Researcher: The surface our minibinder covers takes in an exposed strand, parts of two helices and the nearby loops of an OmpR/PhoB-type domain-containing protein from an unclassified Pseudomonas.

The target sequence is MKLTAIESLLVKALTLSSARICSKQEIILGIGKDPQTYSGLEMSLSRLQNKFRNVFDERLFRSVRNRGYCLVQDVKISHQHN

The starting binder is SSAAEAAEAALASILGAEAAERGEPPEVHGESVEYNITARRLRRILREFLREEPRSRIARRALRRLERFERRFRRRGVRPEEYPLPVYISRAQ

Backbone model:
Amino acid sequence: MKLTAIESLLVKALTLSSARICSKQEIILGIGKDPQTYSGLEMSLSRLQNKFRNVFDERLFRSVRNRGYCLVQDVKISHQHN
Amino acid sequence: SSAAEAAEAALASILGAEAAERGEPPEVHGESVEYNITARRLRRILREFLREEPRSRIARRALRRLERFERRFRRRGVRPEEYPLPVYISRAQ
Repeated sequence: MKLTAIESLLVKALTLSSARICSKQEIILGIGKDPQTYSGLEMSLSRLQNKFRNVFDERLFRSVRNRGYCLVQDVKISHQHN
Repeated sequence: SSAAEAAEAALASILGAEAAERGEPPEVHGESVEYNITARRLRRILREFLREEPRSRIARRALRRLERFERRFRRRGVRPEEYPLPVYISRAQ
């Protein structure tokens, strides 16, 4: 699956969140943007969701009314050290 | 296309699992995001793709390797259709 730089940061921010539900502010901060000025979050999340759904026929995350977003798939960060 | 990406991801996941079973290190550099998909869901995706594109060599190869992989696990008494397979959806490179 080919993601843009922003989409990759969004997946990482959702995956690394210590809270089950990640607020919009937490996501914007997690991608290195200013929550007071960044305005593209919903569009970028929609594009990420559509890319995942087009490949896997599943949702990657869902919105939680008045709270933010949470992952609904088994996703984790993988590291290679050498 | 997105369906071709699914077939390529499926093949890469199965080859990675076969390599890990042989004790070979994964070829992932830096941080990657893994989606742990079940073999049942992966087979469904590949079969649906083949209904639309029956001449896809990548999807046919992926399905054959998935079936071979599942057969090995059945011989060992493991239920391979529920075995999670990592698919990398974001790579550091």

How do they fit together?

Modeller: The binder's first strand pairs with the target's backbone along Asp74, Lys76 and Ser78, while binder Tyr35, Ile45, Val87 and Ile89 gather around target Phe56. Both the structures and the effect of each mutation come from computational predictions, not measurements.

Researcher: What does V33L, in the binder's first strand, do?

Modeller: It ranks lower than the start, which stays the baseline, our best design so far. Val33 rests against target Val11, but the leucine variant has no reliably predicted placement. The site may be too tight for the larger side chain.

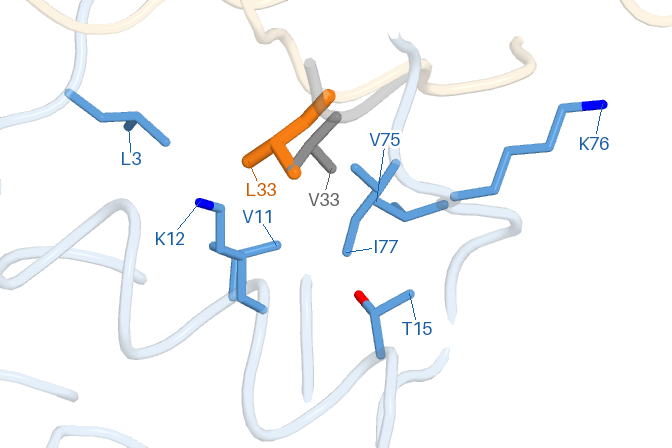
V33L, with the old side chain gray, the new one orange, and target residues including Val11, Val75 and Ile77 blue. In every panel, a dashed line is a polar contact in that particular model; some don't hold up in repeat predictions, and the text doesn't count them.

Researcher: And E48R, in the second helix?

Modeller: The modelled interaction gets stronger, so the mutation is kept. Glu48 puts a negative charge beside target Asp57, whereas Arg48 lies against that aspartate and forms a salt bridge. Turning repulsion into attraction probably explains the gain.

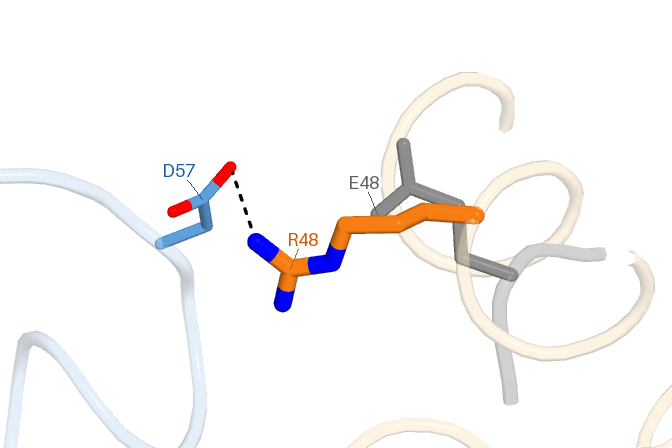
E48R beside target Asp57.

Researcher: How about E34Y, in the first strand?

Modeller: It is a far poorer predicted binder than the baseline. Glu34 meets target Lys76 through a backbone hydrogen bond, side-chain packing and a salt bridge. With tyrosine, the complex is too uncertain to interpret, though losing the charge pair is a plausible cause.

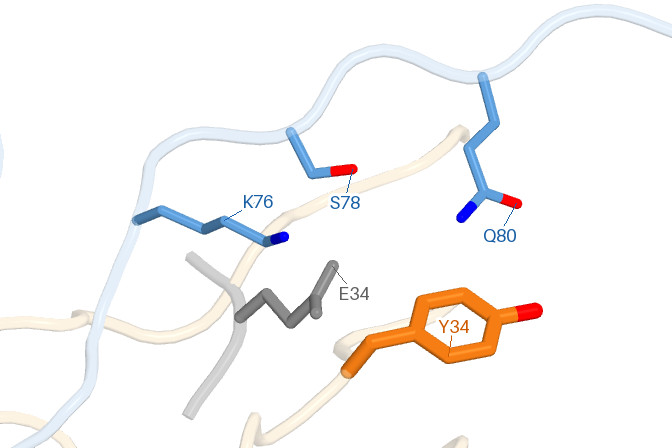
E34Y laid onto the earlier design's pose, with target Lys76, Ser78 and Gln80.

Researcher: What about H29P, in the loop before that strand?

Modeller: It ranks about level, so the baseline stands. His29 only grazes target Gln80, and proline finds no lasting partner. Binder Val28 also loses contact with target Gln80, and binder Glu31 with target Ile77, at no evident cost.

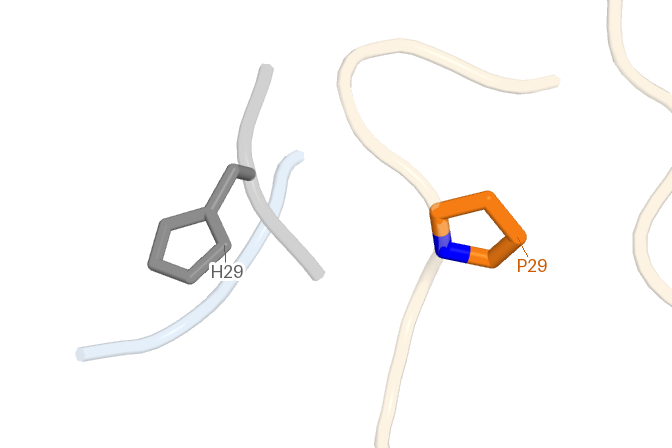
H29P, with the old binder laid onto the new pose and no target residue near enough to draw.

Researcher: What happens with R91L, in the binder's tail?

Modeller: The design is more likely to bind, by the model, and becomes the baseline. Arg91 lies against target Ala5 and Ser8, and Leu91 against Ser8 and Lys12. Binder Ser90 and Ala92 lose backbone hydrogen bonds to target Leu3, while Ala92's backbone gains one to target Ser8. An uncharged side chain may be a better neighbour for the positive Lys12.

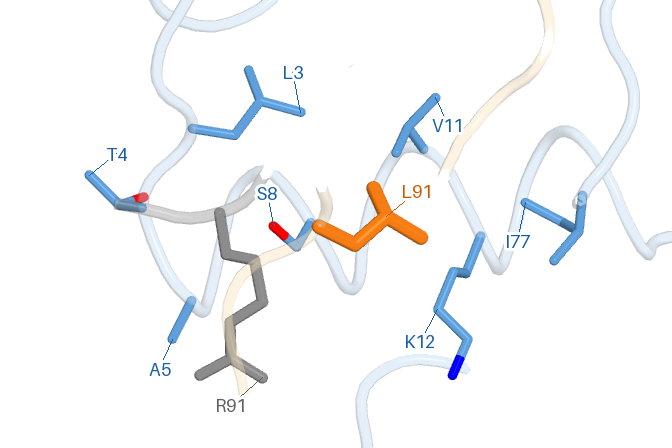
R91L among target residues including Ala5, Ser8 and Lys12.

Researcher: And F49A, in the second helix?

Modeller: It ranks higher and joins E48R and R91L in the baseline. Neither phenylalanine nor alanine keeps a contact with the target here. However, binder Arg48 gains hydrogen bonds to the backbone of target Asn54 and Val55, and binder Glu5 now touches Val55. Removing the ring may help indirectly, by letting the helices settle differently.

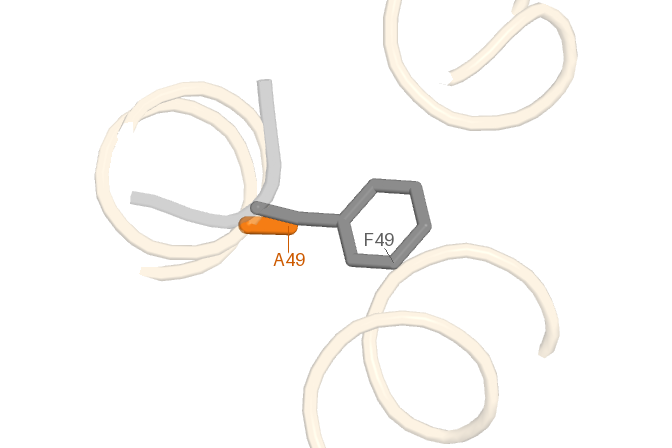
F49A, with no target residue close enough to be drawn.

Researcher: How does H29P fare on this baseline?

Modeller: The ranking again hardly moves, and histidine stays. Neither residue engages the target consistently, so there seems little to gain or lose.

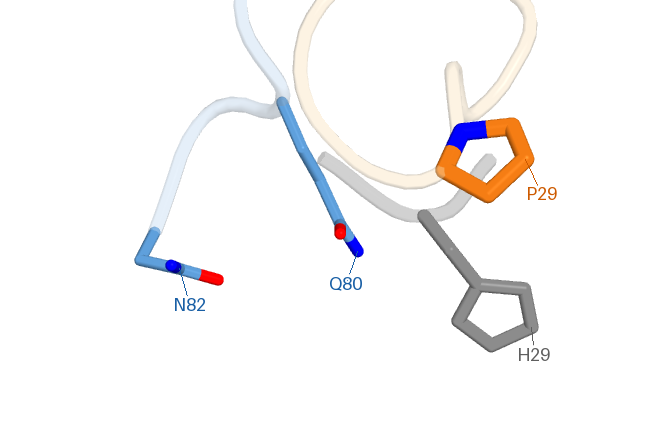
H29P with target Gln80 and Asn82.

Researcher: What does E34K do in the first strand?

Modeller: The modelled interaction gets much weaker. Glu34's salt bridge to target Lys76 becomes impossible, and no dependable arrangement emerges for the variant. Two facing lysines would be expected to repel, although neutral tyrosine also fares badly, so repulsion need not be the whole cause.

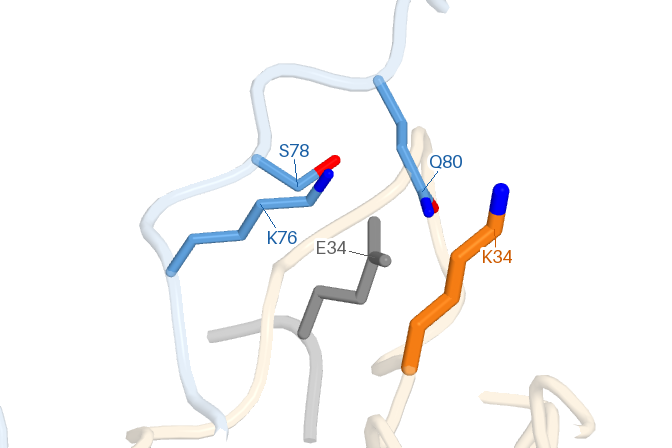
E34K laid onto the earlier design's pose, with target Lys76, Ser78 and Gln80.

Researcher: And V28R, in the loop leading to that strand?

Modeller: It is about as likely to bind, by the model, and is not kept. Val28 sits against target Gln80, while arginine only brushes Gln80 and Asn82. That packing apparently contributes little.

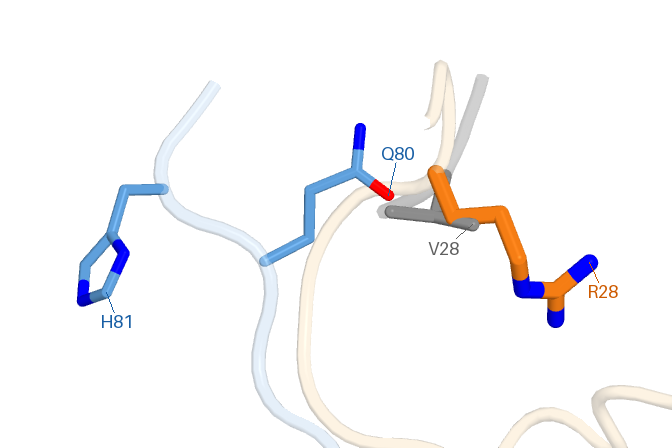
V28R with target Gln80 and His81.

Researcher: What about E31T, where the first strand begins?

Modeller: It is a comparable predicted binder, so Glu31 remains. Glutamate forms a salt bridge with target Lys12 and leans on target His79. Threonine instead hydrogen-bonds to His79, and binder Glu5 picks up packing with target Met1. These changes may offset each other.

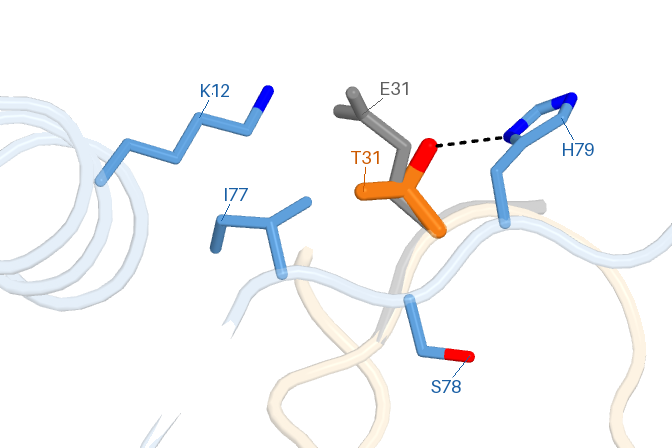
E31T with target Lys12, Ile77, Ser78 and His79.

Researcher: How does the round with E5W, in the first helix, go?

Modeller: The modelled interaction holds steady, as does the baseline. Glu5 hydrogen-bonds to the backbone of target Met1 and touches target Val55. Tryptophan gives up that bond and lies against both residues, while binder Ile37 reaches target Phe56. The extra nonpolar contact brings no net advantage.

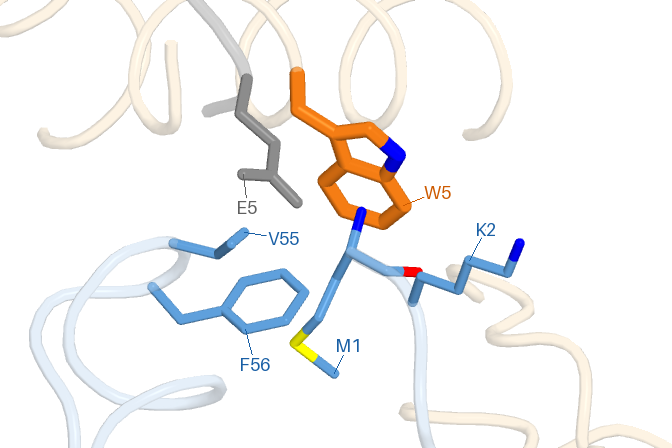
E5W with target Met1, Lys2, Val55 and Phe56.

Researcher: And L91T, back in the tail?

Modeller: It ranks alongside the baseline, and leucine stays. Threonine keeps the contact with target Ser8 but loses Lys12, while binder Ala92 gains one with target Thr4. This suggests that R91L's benefit owes more to removing arginine than to leucine's particular fit.

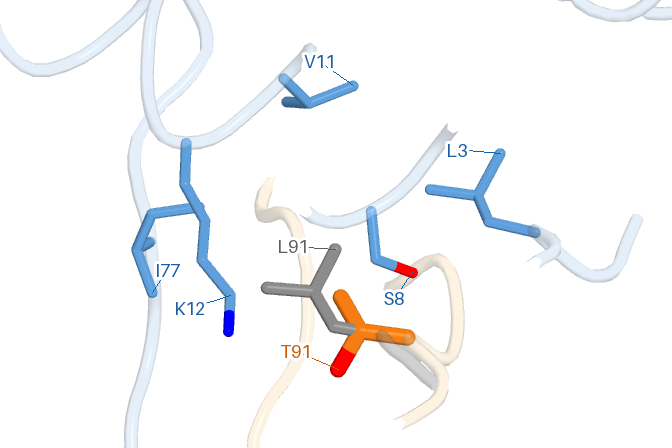
L91T among target residues including Ser8 and Lys12.

Researcher: What does the neighbouring A92S do?

Modeller: The design is no more or less likely to bind, by the model, so alanine is retained. Serine preserves the backbone hydrogen bond to target Ser8, and its hydroxyl adds one to the backbone of target Leu3. That bond may merely replace one with water.

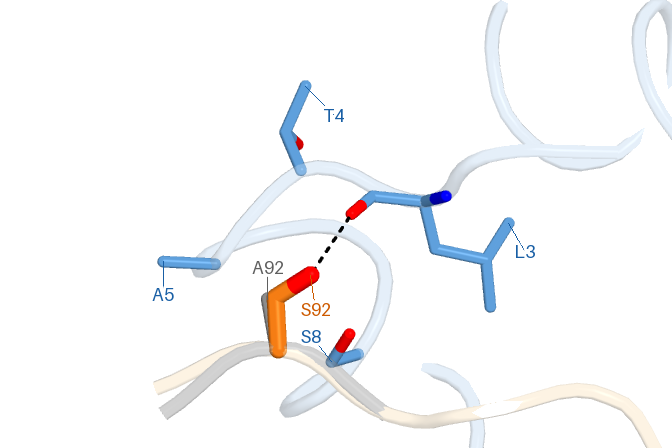
A92S with target Leu3, Thr4, Ala5 and Ser8.

Researcher: How about H29Y, in the loop before the first strand?

Modeller: Its rank is essentially unchanged, and it is not carried forward. Histidine has no persistent target contact, and tyrosine just skims target Gln80, probably too lightly to matter.

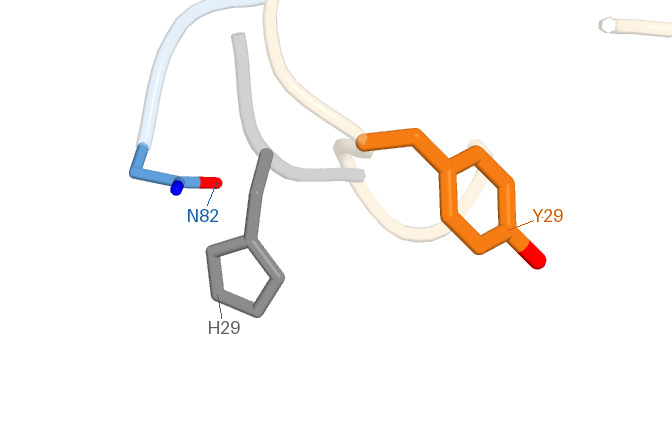
H29Y with target Asn82.

Researcher: And L91M, in the tail?

Modeller: The modelled interaction is about as strong, leaving Leu91 in place. Methionine keeps leucine's contacts with target Ser8 and Lys12 and extends to Ile77. Binder Ser90 regains its backbone bond to target Leu3, and binder Glu5 and Ala92 touch target Met1 and Thr4, respectively. The contacts don't explain why these additions bring no gain.

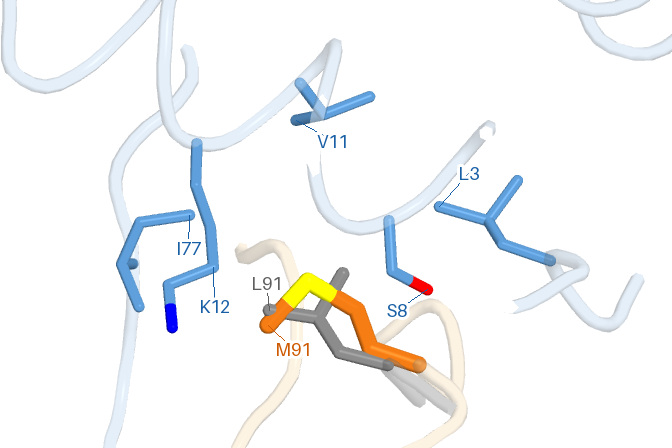
L91M among target residues including Ser8, Lys12 and Ile77.

Researcher: What happens with E34W, in the first strand?

Modeller: It is a poorer predicted binder, so Glu34 stays. Tryptophan keeps the backbone bond and packing with target Lys76 and also touches Ser78, but the salt bridge is gone. Elsewhere, binder Val33 and Ile89 gain contacts with target Ile77 and Phe52, respectively, and binder Ser90 gains a backbone bond to target Met1. Against that, binder Glu31 leaves target His79, and binder Tyr35 loses its packing with target Phe56 and its hydrogen bond to target Gln73. Losing the negative charge fits all three replacements at position 34, though it doesn't explain why tryptophan costs less than tyrosine.

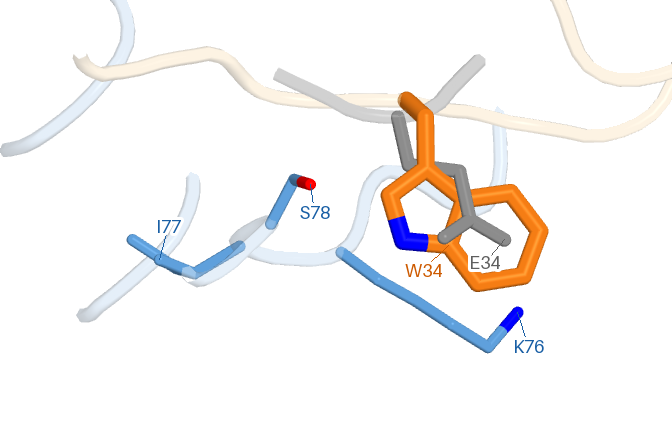
E34W with target Lys76, Ile77 and Ser78.

Researcher: Which design is best overall?

Modeller: The one carrying E48R, F49A and R91L. It ranks far higher than the start, and its interface is predicted with confidence.

Its sequence is SSAAEAAEAALASILGAEAAERGEPPEVHGESVEYNITARRLRRILRRALREEPRSRIARRALRRLERFERRFRRRGVRPEEYPLPVYISLAQ

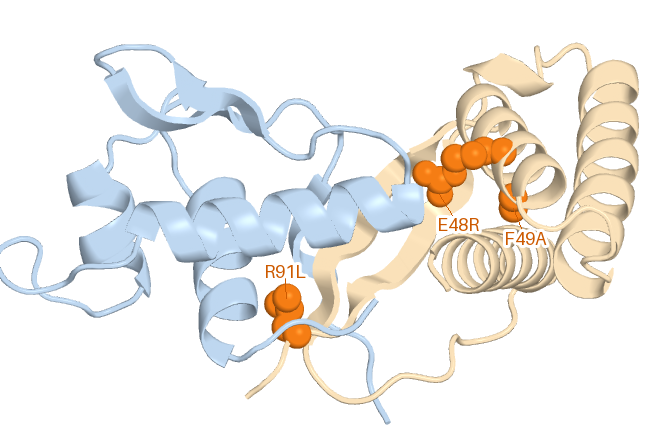
The whole final complex, with the target pale blue, the binder pale orange, and the side chains of E48R, F49A and R91L as orange spheres.

Researcher: So what does this target want from a binder?

Modeller: The predictions favor a strand whose Ser32, Glu34 and Asn36 pair with the backbone of target Ser78, Lys76 and Asp74. Beside it, the binder's aromatic Tyr35 and nonpolar Ile45, Val87 and Ile89 cover target Phe56, though no round tests those four directly.

They also favor matched charges: glutamate at binder position 34 for target Lys76, and arginine at 48 for target Asp57, alongside binder Arg41 and Arg44 facing target Glu58. Elsewhere on the binder, they prefer compact valine at 33, small alanine at 49 and an uncharged residue at 91, where leucine, threonine and methionine do similarly well. Positions 5, 28, 29, 31 and 92 tolerate the mutations tried. For predicted binding, avoid leucine at 33, an acid facing target Asp57, and above all giving up the acid that faces target Lys76.